The target is a viral A-type inclusion protein from Mucilaginibacter, possibly a single domain of it.

Target sequence: MKKISIVLLTAFILSGCGDKRAEQKAILGDVLKIHEKVMSDDEQLTKNKMQLDTIIKENKLSKLDSAKLLSAKLVAADSLMDKWMHDFEPDQTKKSTEDAVVYMKAQKKQIMAIDSELNAAVKESNQYLIKVKSK

Starting nanobody, numbered sequentially along the chain, as is the target: QVQLVESGGGLVQAGGSLRLSCAASGYTSSISVMGWFRQAPGKEREGVAAMPTSVDDALYADSVKGRFTISRDKGKNTVYLQMDSLKPEDTATYYCAALVRGSDDELELQWGQGTQVTVSS

All structures and binding outcomes here are predictions from modelled interfaces, not measurements.

## Variant 1: L107W

The nanobody bearing L107W, in CDR3, was predicted to engage the target far less tightly than the starting design did. L107 had rested against L70 and E124 of the target. With tryptophan there, the complex could not be modelled reliably, which left no new contacts to explain the drop. The starting sequence remained the working design.

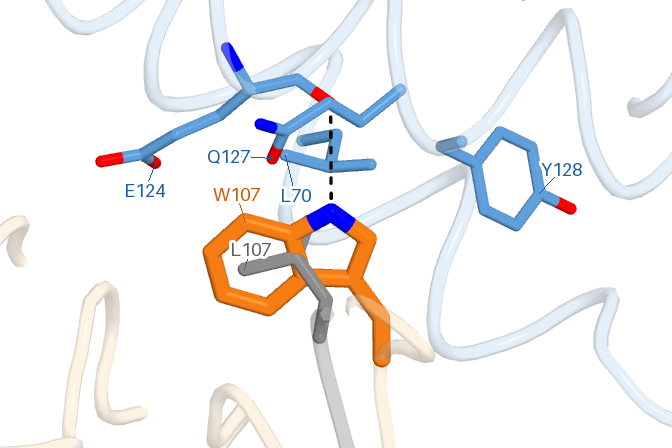
L107W beside target L70, E124, Q127 and Y128, with the old side chain in gray, the new one in orange and target residues in blue. Throughout, dashed lines are the polar contacts of just the one model drawn; the text counts only contacts that most of the models share.

## Variant 2: V33L, V55W and D105Q

This variant was predicted to be strongly affinity-lowering. In CDR1, V33 had lain against target L69 and K73; in CDR2, V55 had met target L80 and E117; and in CDR3, D105 had formed a salt bridge with target K123. The mutations enlarged both valines and removed the aspartate's charge. Crowding was a plausible cause, but no dependable pose emerged and the three effects could not be separated. All were discarded.

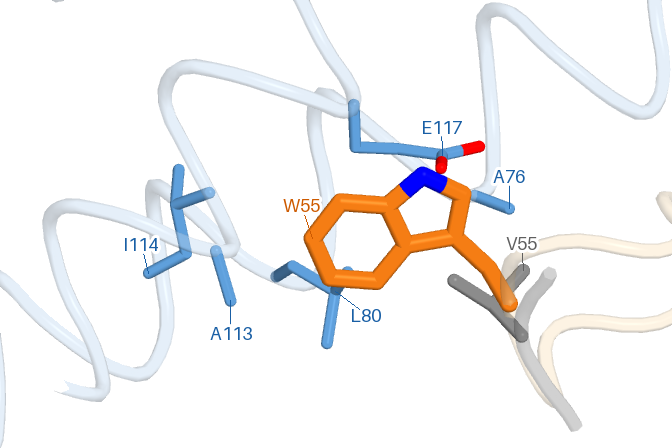
V55W near target A76, L80, A113, I114 and E117, with the variant laid onto the earlier design's pose.

## Variant 3: E106D and L109V

Next came E106D and L109V, both in CDR3, and predicted binding was enhanced. The shorter acid at 106 kept both the packing and the salt bridge with target K131. L109 had touched only D65 on the target, whereas valine also met S66 and L69. Nearby, the nanobody's D105 stopped packing against target K123.

A compact, branched side chain may have let this end of the loop settle closer to the helix, although the gain belonged to the pair. Both mutations entered the working design.

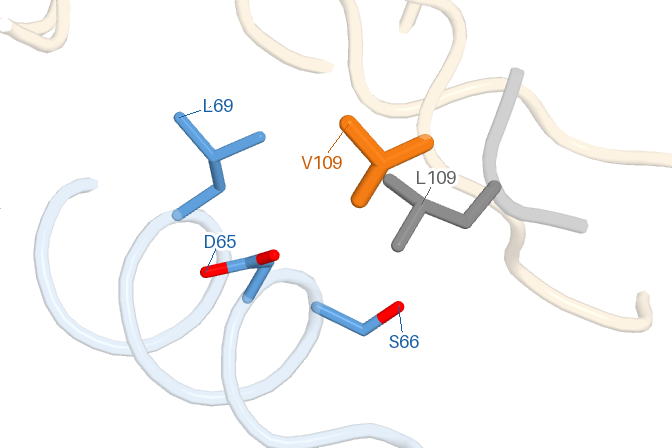
L109V with target D65, S66 and L69.

## Variant 4: D57V, G102N and D106E

Together, D57V, G102N and D106E appeared to improve binding in the model. In CDR2, D57 had touched target A76 and hydrogen-bonded to S79. Valine gave up that bond but lay against both A76 and L80, and the nanobody's L59 also gained contact with A76. An alanine and a leucine offer a nonpolar surface, which should suit valine better than a carboxylate.

Position 102, in CDR3, made no lasting contact before or after, and the restored E106 kept the salt bridge to target K131. The nanobody's D105 lost its salt bridge to target K123, while its R101 was no longer close to the like charge of target K73. Either better packing or reduced repulsion could have helped. All three mutations were carried forward.

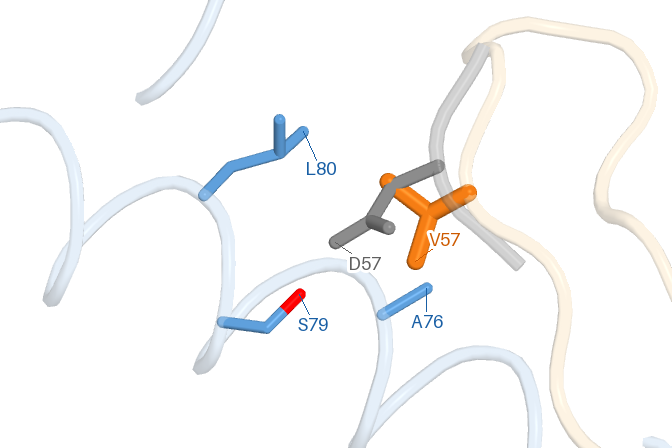
D57V with target A76, S79 and L80.

## Variant 5: V33M, S54G and V55P

The predicted affinity of this variant came out far behind that of the working design. Methionine at 33 still touched target K73 but traded L69 for A72. Glycine at 54, in CDR2, had no hydroxyl to maintain the serine's hydrogen bond with target E117. Proline at 55 preserved the contacts with target L80 and E117, and the framework's F37 lost touch with target D65.

The missing hydrogen bond and shifted packing were reasonable suspects, as was the effect of adjacent glycine and proline on the loop's shape. None of the mutations was kept.

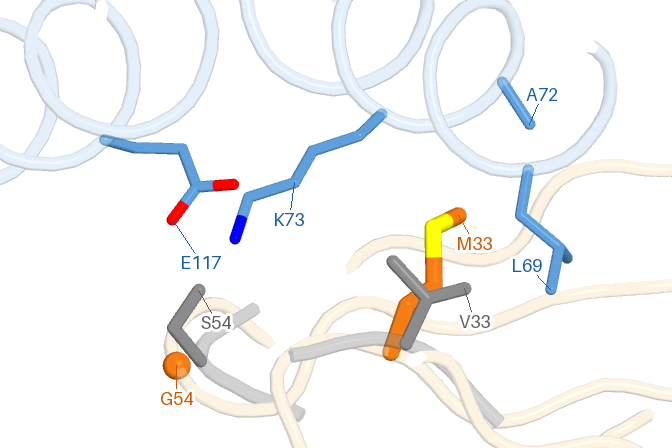
V33M and S54G with target L69, A72, K73 and E117.

## Variant 6: L107W

With L107W introduced into the current working design, the nanobody was predicted to bind more readily. Leucine had simply packed against target L70 and E124. Tryptophan spread across E124, Q127 and Y128, hydrogen-bonded to Q127 and to the backbone of E124, and used its own backbone to bond with target S66. It thus linked both helices of the site, and its indole offered a broad face and a hydrogen-bond donor that leucine lacks.

Elsewhere in CDR3, R101 came to rest on target Q127 and the backbone of D104 bonded to target K131, though E106 lost its salt bridge to that lysine.

The same mutation had fared very badly in the starting sequence. The backgrounds differed only by D57V, G102N and L109V, so one or more of these presumably allowed the ring to be accommodated. This time W107 was retained.

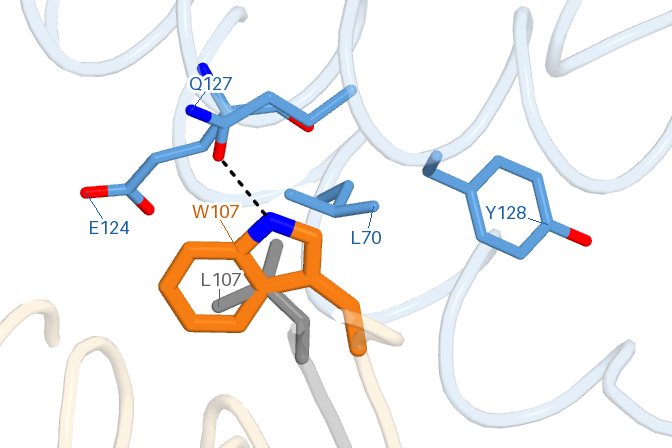
L107W with target L70, E124, Q127 and Y128.

## Variant 7: D104N

The nanobody bearing D104N was predicted to hold the target less tightly than the working design did. The backbone hydrogen bond from position 104 to target K131 survived, so direct contacts did not explain the loss. The negative charge may have been useful at longer range, since this part of CDR3 faced several target lysines. The aspartate stayed.

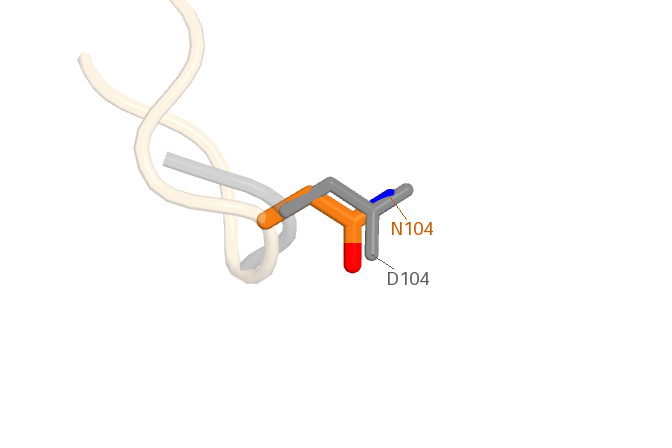
D104N, with no target residue close enough to be drawn.

## Variant 8: D56E, W107L and V109P

This combination was predicted to lower affinity sharply. Position 56, in CDR2, had no persistent contact as either acid. Leucine at 107 kept only the packing against target E124, giving up all the tryptophan's hydrogen bonds. Proline at 109 merely grazed target D65 and S66, where valine had packed against both and L69.

The nanobody's R101 and E106 formed salt bridges with target E124 and K131, respectively, but the links from R101, D104 and E106 to target Q127, K131 and K63, in that order, disappeared. The new ion pairs apparently could not compensate, and the variant was set aside.

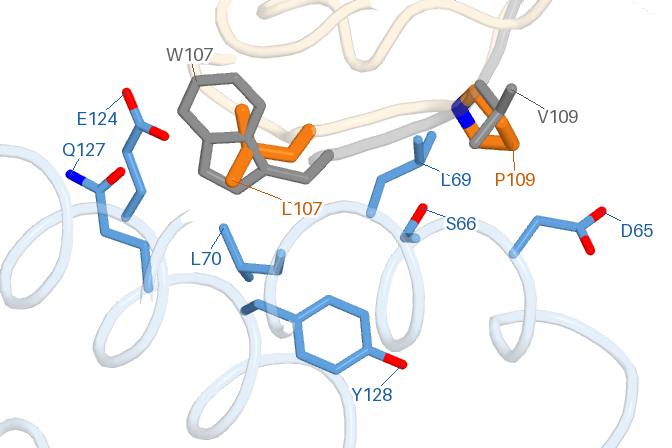
W107L and V109P with target D65, S66, L69, L70, E124, Q127 and Y128.

## Variant 9: S54H, R101S and W107N

With S54H, R101S and W107N, modelled binding was diminished. Histidine at 54 only brushed target E117, without the serine's hydrogen bond. Serine at 101 no longer reached target Q127 and just skimmed E124. Asparagine at 107 made only glancing contacts with target K63, S66, L70, E124 and Y128, suggesting that a small polar group could not replace the broad ring. The nanobody's D104 and E106 also lost contacts with target K131. The working design was unchanged.

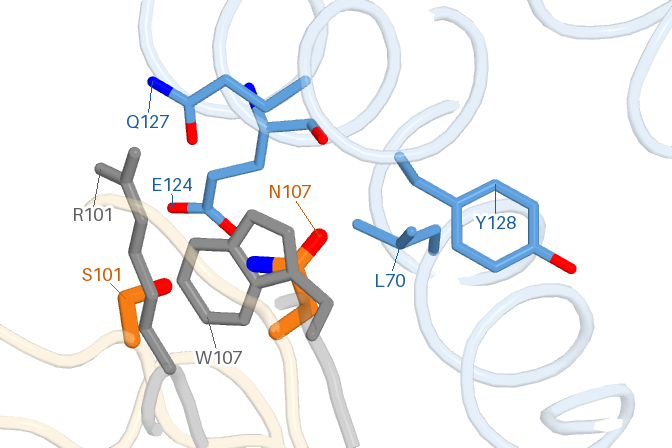
W107N and R101S with target L70, E124, Q127 and Y128.

## Variant 10: T53S, W107L and V109L

These three mutations appeared to impair modelled binding severely. Position 53, in CDR2, made no steady contact as threonine or serine. The two leucines returned to their starting contacts, 107 with target L70 and E124, and 109 with target D65 alone.

Salt bridges re-formed from the nanobody's R101 to target E124 and from its D105 to target K123, and the D105 backbone bonded to target Q127. However, V33 lost target K73, R101 lost its packing on Q127, and D104 lost its bond to K131. Again, extra ion pairs did not seem to make up for poorer packing at 107 and 109. Nothing was carried forward.

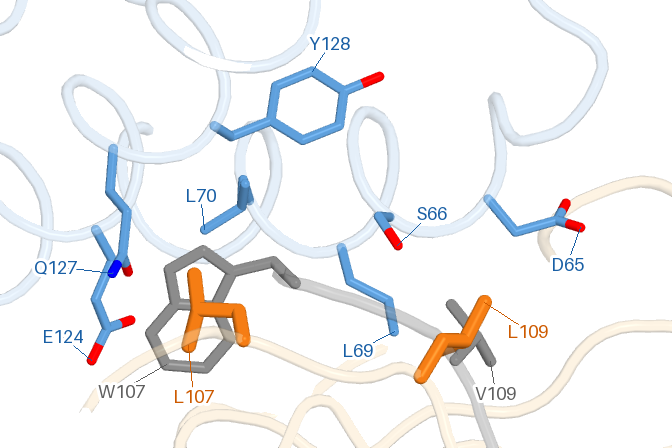
W107L and V109L with target D65, S66, L69, L70, E124, Q127 and Y128.

## Variant 11: S32W

The predicted affinity of S32W, in CDR1, fell far below the working design's. Serine had hydrogen-bonded to both K73 and E124 of the target. Tryptophan packed against these and A120 but made neither bond.

The disturbance spread through the nanobody. S54, R101 and D105 gained polar links to target K73, E124 and K131, respectively, while W107 lost its backbone bond to target S66, R101 its packing on Q127, and D104 its bond to K131. A small hydroxyl seemed better suited than a bulky ring to the space between two charged residues, and S32 was kept.

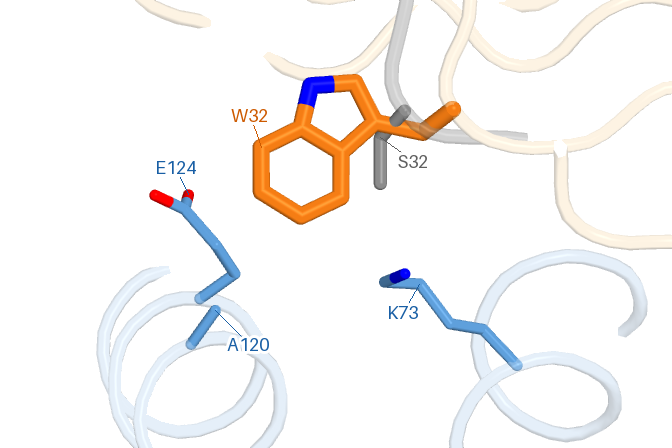
S32W with target K73, A120 and E124.

## Variant 12: V33T and D104P

Carrying V33T and D104P, the nanobody was expected to bind much less readily. Threonine, close to valine in shape but more polar, kept target L69 and lost K73. Proline at 104 lost the backbone bond to target K131 and only grazed Q127. It also removed a negative charge and may have constrained CDR3, where R101 lost its packing on target Q127 and E106 lost contacts with target K63 and K131. Either mutation could have been responsible, and neither was adopted.

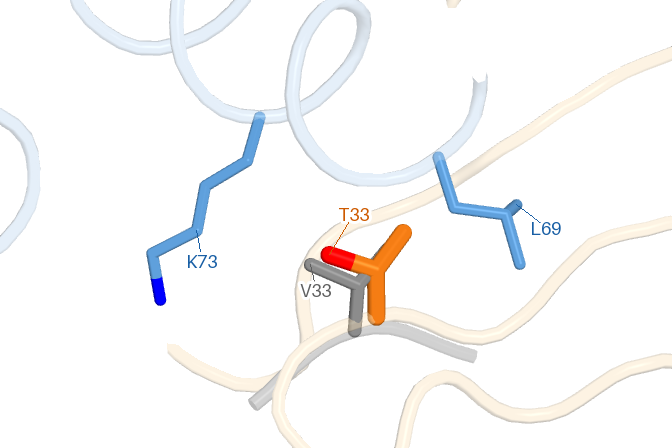
V33T with target L69 and K73.

## Variant 13: V55T and E106V

The nanobody bearing V55T and E106V was predicted to engage the target about as tightly as the working design did. Threonine at 55 loosened the packing on target L80 and E117 to light contact with these and A76. In the working design, E106 had formed salt bridges with target K63 and K135; valine lost both but still lay against K131. The nanobody's R101 also let go of target Q127, and W107 lost its bond to the backbone of target E124.

The contacts did not explain why so many losses cost so little, though exposed salt bridges often contribute only modestly. The working design stood.

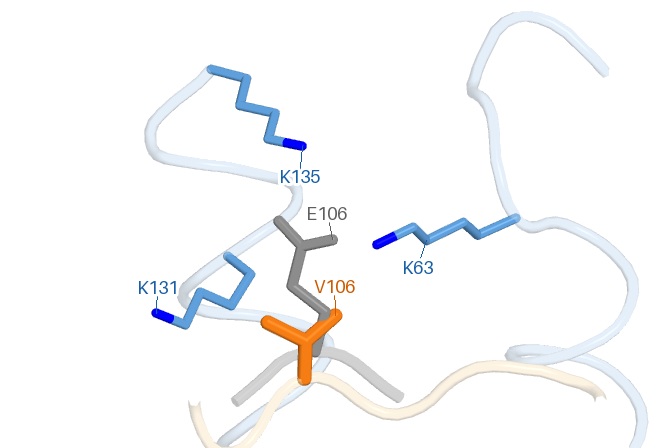
E106V with target K63, K131 and K135.

## Variant 14: P52Y

P52Y, in CDR2, was predicted to be strongly affinity-lowering. Proline had sat against K73 and A76 on the target helix. The tyrosine variant yielded no trustworthy pose, so any explanation was tentative: there may have been no room for the ring, or the loop may have needed proline's rigidity. P52 stayed.

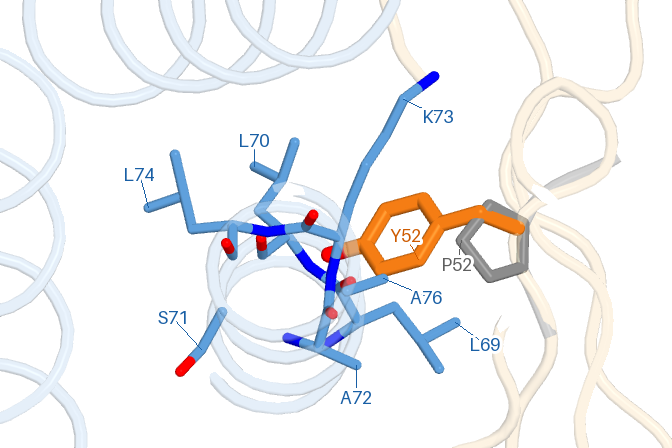
P52Y near target L69, L70, S71, A72, K73, L74 and A76, with the variant laid onto the earlier design's pose.

## Variant 15: R101I

With R101I, predicted binding was essentially unaffected. Arginine had packed against target Q127 and hydrogen-bonded to it, whereas isoleucine made only slight contact. That interaction therefore seemed to contribute little overall. The mutation was not taken up.

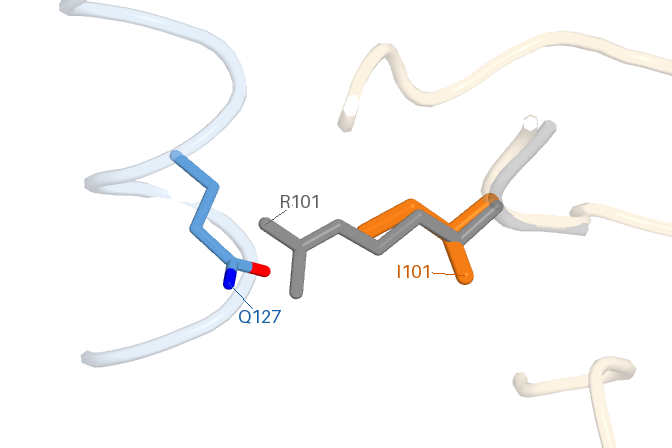
R101I with target Q127.

## The final design and what the target favors

The best design was variant 6, which differed from the start by D57V, G102N, L107W and L109V. Its interface was modelled with confidence, and its predicted binding was far better than the starting nanobody's.

Final sequence: QVQLVESGGGLVQAGGSLRLSCAASGYTSSISVMGWFRQAPGKEREGVAAMPTSVDVALYADSVKGRFTISRDKGKNTVYLQMDSLKPEDTATYYCAALVRNSDDEWEVQWGQGTQVTVSS

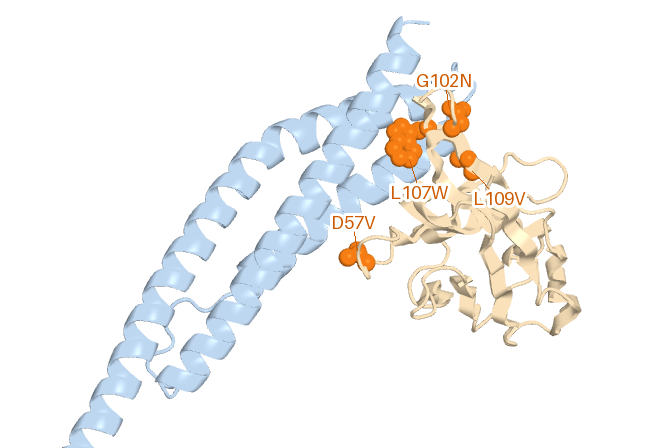
The final complex, with the target in pale blue, the nanobody in pale orange and the side chains that differ from the start as orange spheres.

The predictions favored compact, nonpolar side chains along the target helix from D65 to L80. The nanobody's V109, L99, V33, P52, L59, V57 and V55 covered this stretch, while the framework added packing from F37 and W111 and a salt bridge from R45 to target D65. The support for V57 and V109 came only from combined mutations.

Against target E124, Q127 and Y128, the predictions favored tryptophan at 107, but only once V57, N102 and V109 were present. They also favored serine at 32 between target K73 and E124, aspartate at 104 near target K131 and, less certainly, serine at 54 against target E117. Positions 101 and 106 looked more tolerant.

The changes to avoid, by these predictions, were large aromatics at 32 or 52, loss of the charge at 104, and trading the packing at 107 and 109 for extra salt bridges. Every variant that altered V33 also did much worse, although that position was never changed alone.